Antibody Fv variants against a CENP-V/GFA domain-containing protein

The target is a CENP-V/GFA domain-containing protein from Mucorales.

Target sequence, possibly one domain of the protein: MSSTTPLKGSCLCGNVKLTLKGNPVKVMTCYCVHCQKSGSAPYQTNAIFPTDQIEIDDPQGFIKMYSVPKEEVNSGFEKQKYFCSNCGCPLFNRPMKHQGTKTVVKTGILDAPAGSGIPGSDVLKPAVEIFTKDRASYVAPIEGCAQFEKAA

Starting Fv, with VH and VL each numbered sequentially: VH: QVQLVQSGAEVKKPGSSVKVSCKASGGTFSERALSWVRQAPGQGLEYLGYINLNTGITRYNQKFKGRVTITADKSTSTAYMELSSLRSEDTAVYYCARVNLEERDGRLFAYWGQGTMVTVSS VL: DVVMTQSPLSLPVTLGQPASISCRSSQSLVNINGDNALYWFQQRPGQSPRRLIYKASDRASGVPDRFSGSGSGTDFTLKISRVEAEDVGVYYCMQFYDMPITFGQGTKLEIK

All structures and all gains or losses in binding are computed predictions, with no measurement to confirm them.

1. The first step is VH Tyr50Glu + Asn52Tyr, in CDR-H2. Tyr50 hydrogen-bonds to the backbone of target Ile56 and Asp58 and lies against Asp58 and Pro59, while VH Asn52 hydrogen-bonds to target Asp58 and the Ile63 backbone. The variant comes out far behind in the prediction, so the starting design remains the incumbent, the best so far. No reliable bound structure emerges. A carboxylate near target Asp58 could be repelled, and a tyrosine may not fit where asparagine does, but the effects cannot be separated.

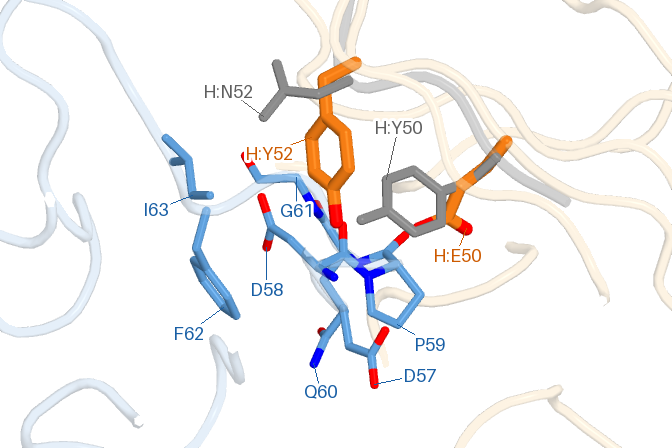
VH Tyr50Glu + Asn52Tyr laid onto the earlier pose beside target Asp57 to Ile63, with old side chains gray, new ones orange and target residues blue. Only one of the repeated predictions is pictured each time, with dashes for its possible hydrogen bonds; the text follows the consensus of the predictions, so the two can differ.

2. VL Asn31His changes a CDR-L1 residue that has no steady contact with the target. It scores above the starting design and becomes the incumbent. The histidine brushes target Gly14 and Asn15. Its larger ring may reach a loop that asparagine falls short of, although such light contact is only a partial explanation.

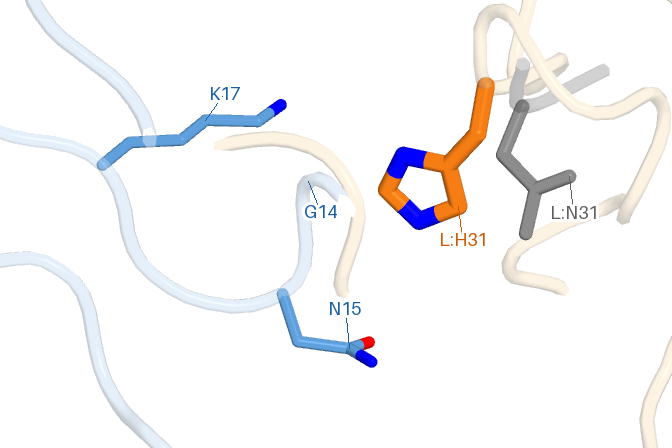
VL Asn31His with target Gly14, Asn15 and Lys17.

3. VH Arg32Pro + Arg107Gln alters CDR-H1 and CDR-H3. In the incumbent, Arg32 hydrogen-bonds to the backbone of target Gln60 and rests on Phe62, while VH Arg107 only grazes target Gln60. The pair is predicted to be very damaging and is dropped. Pro32 sits against target Gly61, VH Gln107 still grazes target Gln60, and VH Glu31 and Asn54 lose their contacts with target Lys64, including the Glu31 salt bridge. Proline's rigid backbone may distort CDR-H1, though either change could contribute.

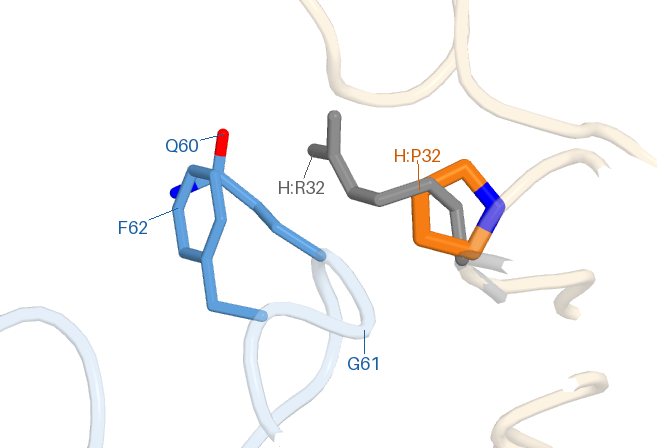
VH Arg32Pro with target Gln60, Gly61 and Phe62.

4. VL Phe96Leu replaces a CDR-L3 ring in marginal contact with target Gln60. The variant scores about level with the incumbent, which stays. Leucine settles against target Pro59 and Gln60, so a smaller hydrophobic side chain seems to serve as well as the ring. Added contact need not mean a better design.

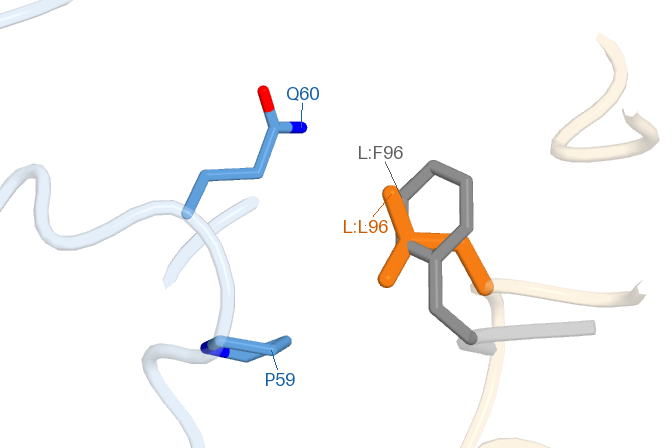
VL Phe96Leu with target Pro59 and Gln60.

5. VH Asp105Ile + Gly106Ser changes neighbors in CDR-H3. Both lightly touch target Gln60, and the aspartate also skims target Phe62. This variant scores below the incumbent and is set aside. Ile105 makes no lasting contact, while Ser106 leans on target Phe62. Aspartate and glycine both suit tight turns, so the cost may lie in loop shape, but the contacts do not settle it.

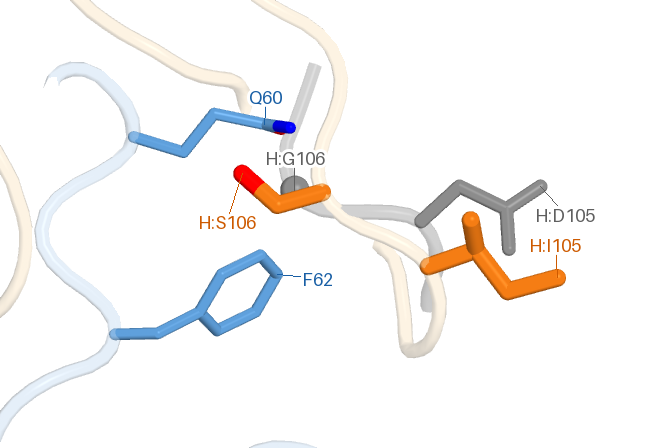
VH Asp105Ile + Gly106Ser with target Gln60 and Phe62.

6. The next step is VL Tyr97Val + Met99Tyr, in CDR-L3. Tyr97 hydrogen-bonds through its backbone to target Lys17, and VL Met99 lies across target Asp57 and Pro59. The pair falls far behind in the prediction and is not kept. The variant cannot be placed on the target with confidence. A stiff aromatic ring may fit poorly where flexible methionine lies, or the branched valine may shift the loop backbone.

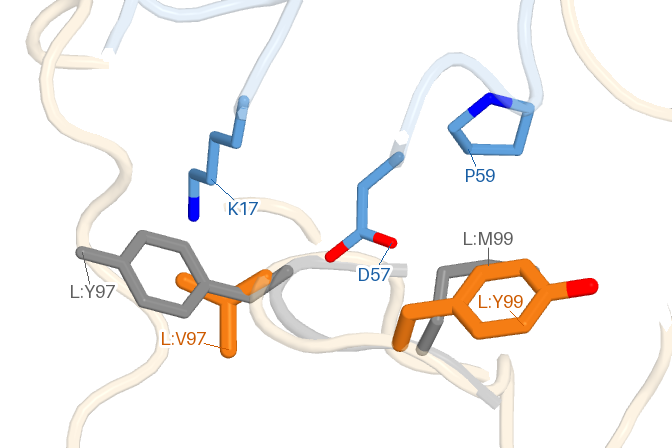
VL Tyr97Val + Met99Tyr laid onto the earlier pose, with target Lys17, Asp57 and Pro59.

7. VL Asp98Gln removes the charge from a CDR-L3 residue that forms a salt bridge with target Lys17. The change is predicted to be tolerated, with no clear gain, and the incumbent keeps its aspartate. Glutamine has no steady contact with the target. The bridge therefore appears to be worth little, as is common for ion pairs that compete with water.

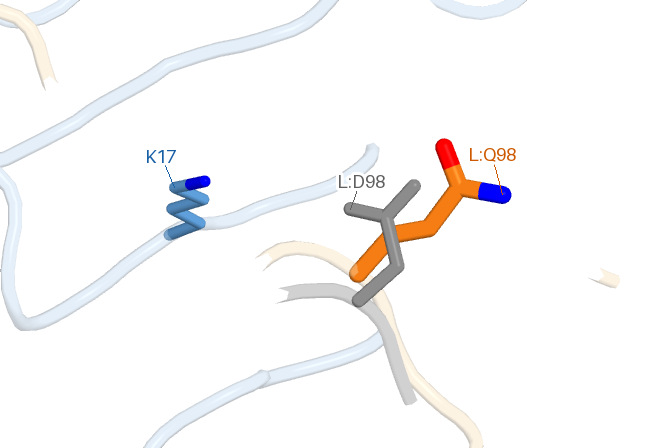
VL Asp98Gln with target Lys17.

8. VL Tyr97Gln changes only the residue whose backbone hydrogen-bonds to target Lys17. It scores far below the incumbent and is discarded. Gln97 keeps the backbone bond, while VL Asp98 loses its salt bridge to target Lys17. Since step 7 gives up that bridge at no apparent cost, the contacts do not explain so large a drop.

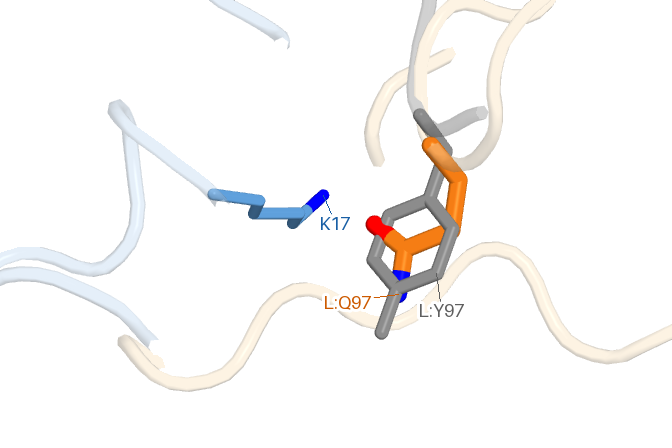
VL Tyr97Gln with target Lys17.

9. VH Asn52Arg replaces the CDR-H2 amide that hydrogen-bonds to target Asp58 and the Ile63 backbone. The prediction puts it far behind, and the incumbent stands. The bound arrangement is too uncertain to assign contacts. Arginine might look like a natural partner for aspartate, but it is probably too long for a site where a short amide reaches both side chain and backbone.

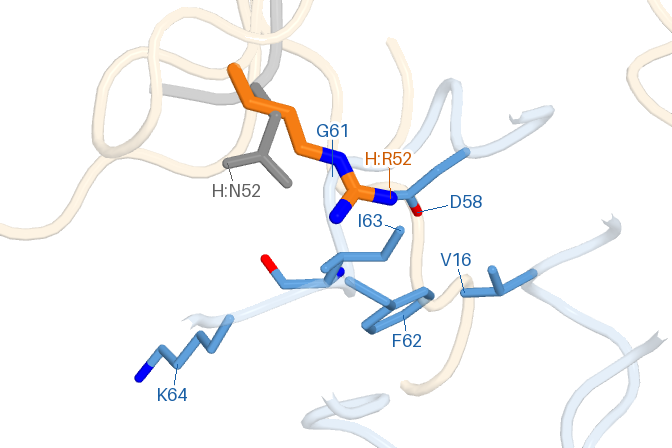
VH Asn52Arg laid onto the earlier pose, with target Asp58, Phe62, Ile63 and nearby residues.

10. VH Ala33Gln + Ile57Met alters CDR-H1 and CDR-H2. Ala33 sits against target Gln60, and VH Ile57 against target Ile56 and Tyr82. Together the changes are predicted to be strongly damaging, and neither is carried forward. No dependable model of the complex results. Glutamine may crowd the space that alanine occupies, or methionine may match the hydrophobic patch less well than isoleucine.

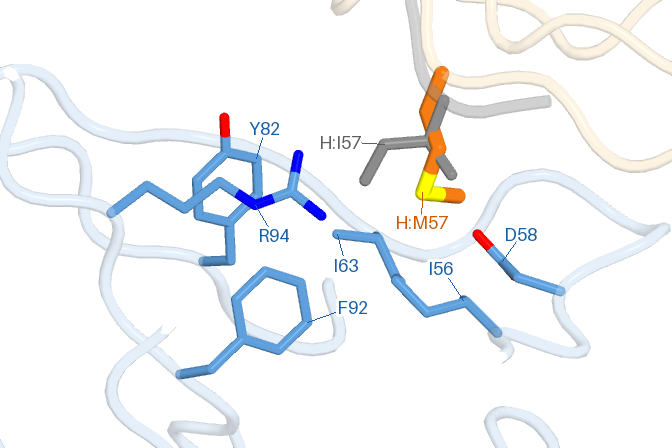
VH Ile57Met laid onto the earlier pose, with target Ile56, Ile63, Tyr82 and nearby residues.

11. VH Gly56Phe + VL Tyr97Glu makes a change in each chain. VH Gly56, in CDR-H2, has no steady target contact, and VL Tyr97 has its backbone bond to target Lys17. The pair comes out ahead in the prediction and becomes the incumbent. VH Phe56 also makes no steady contact, while VL Glu97 keeps the backbone bond and takes over the salt bridge to target Lys17 from VL Asp98. Elsewhere, VH Arg107 now rests on target Gln60 and Phe62, and VL His31 hydrogen-bonds to the backbone of target Cys13. The contrast with glutamine in step 8 suggests that negative charge suits VL position 97, but neither change is tested alone, so neither can take the credit.

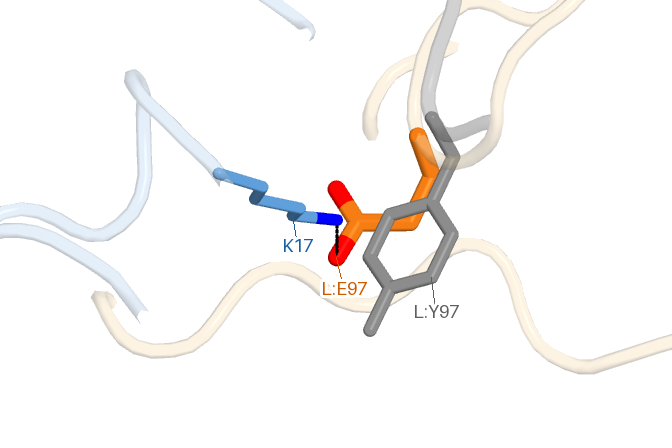
VL Tyr97Glu with target Lys17.

12. VH Ala33Ile enlarges the CDR-H1 side chain that meets target Gln60. The variant scores far below the incumbent and is not retained. Its position on the target is unresolved. Together with the glutamine variant in step 10, this suggests that the target loop comes close enough to leave room for little more than a methyl group.

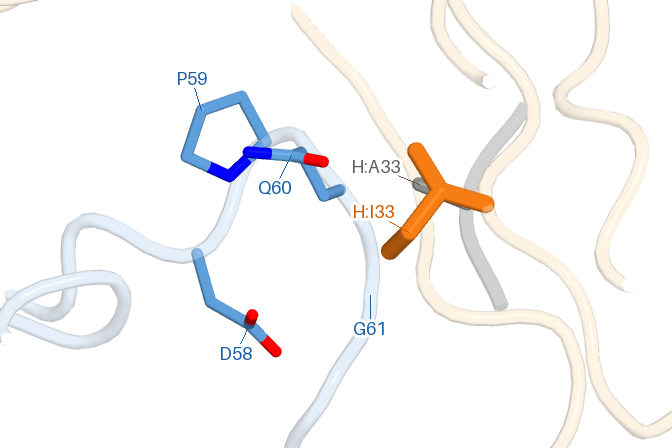
VH Ala33Ile laid onto the earlier pose, with target Asp58 to Gly61.

13. VL His31Leu replaces the CDR-L1 ring that now hydrogen-bonds to the backbone of target Cys13 and lies against Gly14 and Asn15. The change is predicted to be damaging, so histidine stays. Leucine holds no steady contact with the target. It offers bulk without a hydrogen-bonding side chain, whereas the original asparagine is polar but shorter, so this site probably favors reach and polarity together.

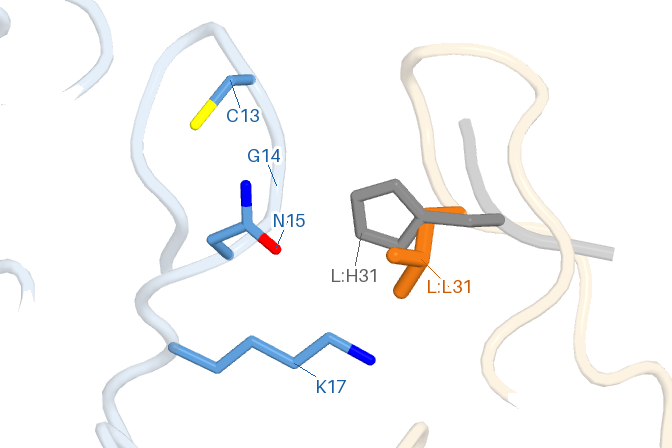
VL His31Leu with target Cys13, Gly14, Asn15 and Lys17.

14. VH Arg32Gly removes the CDR-H1 side chain that hydrogen-bonds to the backbone of target Gln60 and rests on Phe62. This is predicted to be advantageous, and the variant becomes the incumbent. Glycine only brushes target Gln60 and Gly61, but the backbone of target Gln60 gains hydrogen bonds with the VH Ala33 backbone and with VH Arg107. Some packing is lost, between VH Arg107 and target Gln60 and between VH Leu108 and target Pro59. A small, flexible residue plausibly lets the main chains meet, which the proline of step 3 may not allow.

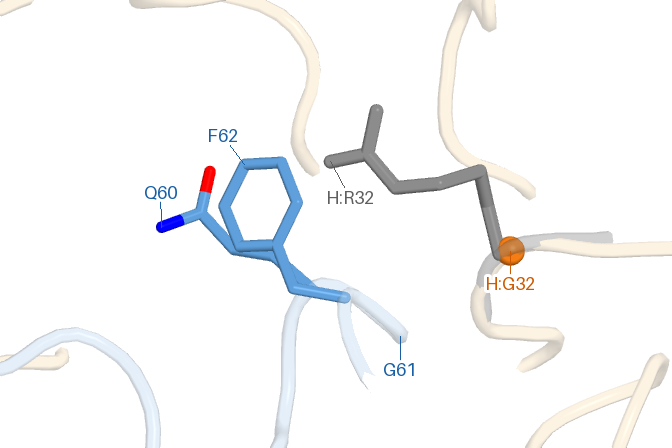
VH Arg32Gly with target Gln60, Gly61 and Phe62.

15. VH Asn52Arg is now made in the updated incumbent, where Asn52 still hydrogen-bonds to target Asp58 and the Ile63 backbone. It comes out far behind in the prediction and is dropped. As in step 9, no trustworthy complex is obtained. The same result in a different background strengthens the inference that this site needs a compact side chain.

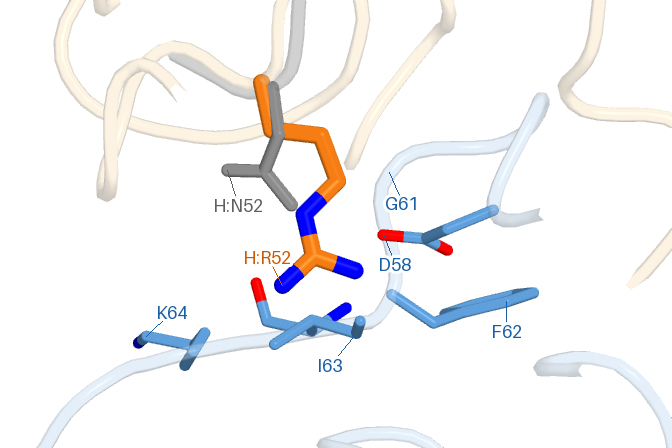
VH Asn52Arg laid onto the earlier pose, with target Asp58 and Gly61 to Lys64.

16. VL Phe96Leu also recurs, with the phenylalanine now in light contact with target Pro59 and Gln60. The prediction places it roughly even with the incumbent, which is kept. Leucine lies against target Gln60, and VH Arg104 gains a hydrogen bond to the backbone of target Asn86. These contacts bring no evident net benefit, and either hydrophobic residue again seems adequate.

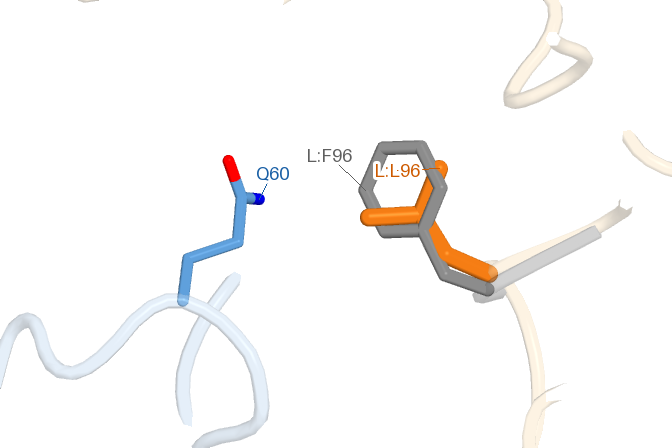
VL Phe96Leu with target Gln60.

17. VH Glu102Ser + VL Phe96Leu combines that change with one in CDR-H3. VH Glu102 has no steady target contact, and VL Phe96 skims target Pro59 and Gln60. The pair scores about the same as the incumbent and is not adopted. VH Ser102 likewise stays clear of steady contact, and VL Leu96 meets target Gln60. Because the leucine alone is neutral, the charge at VH position 102 appears to matter little.

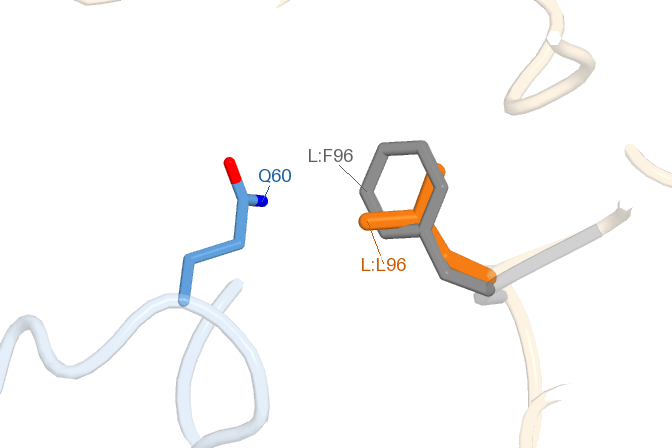
VL Phe96Leu in the paired variant, with target Gln60.

The best design overall is the incumbent from step 14. It carries VH Arg32Gly + Gly56Phe and VL Asn31His + Tyr97Glu, comes out far ahead of the starting design in the prediction, and has a confidently modelled interface.

Final Fv: VH: QVQLVQSGAEVKKPGSSVKVSCKASGGTFSEGALSWVRQAPGQGLEYLGYINLNTFITRYNQKFKGRVTITADKSTSTAYMELSSLRSEDTAVYYCARVNLEERDGRLFAYWGQGTMVTVSS VL: DVVMTQSPLSLPVTLGQPASISCRSSQSLVHINGDNALYWFQQRPGQSPRRLIYKASDRASGVPDRFSGSGSGTDFTLKISRVEAEDVGVYYCMQFEDMPITFGQGTKLEIK

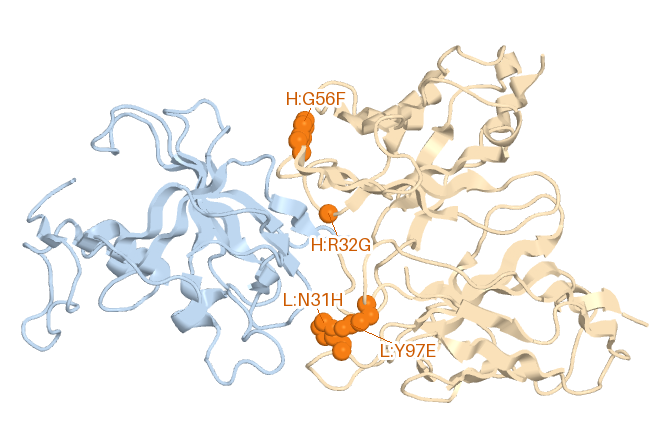
The whole final complex, with the target pale blue, the Fv pale orange and the side chains that differ from the start as orange spheres.

The predictions favor a binder that fits closely around the target stretch from Glu55 to Met65, with CDR-H2 carrying much of the interface. VH Tyr50 supplies a ring for packing along with hydrogen bonds to the target backbone, and VH Asn52 supplies a short amide for target Asp58 and Ile63. VH Thr55 and Ile57 cover the hydrophobic patch around target Tyr82, and VH Arg59 pairs with target Glu55 and Asp57. Of these binder residues only Asn52 is changed alone, so the case for the others rests on modelled contacts and, for Tyr50 and Ile57, paired changes.

Around target Gln60, the predictions favor small residues in CDR-H1, with glycine at VH 32 and alanine at VH 33, supported by VH Val99, Arg107 and Leu108. In VL they favor histidine at 31 for the target's Cys13 loop. The preferred design also has flexible VL Met99 over target Asp57 and Pro59, and acidic VL Glu97 facing target Lys17, although the glutamate's predicted benefit is seen only alongside VH Phe56. There is latitude for leucine at VL 96, glutamine at VL 98 and serine at VH 102.

The single changes to avoid are arginine at VH 52, isoleucine at VH 33, leucine at VL 31 and glutamine at VL 97. Paired changes also counsel caution with proline at VH 32 and with replacing VH Tyr50, VH Asp105 and Gly106, or VL Met99. Above all, the predictions favor compact side chains where the binder meets the target loop from Asp58 to Phe62, leaving its backbone within reach of hydrogen bonds.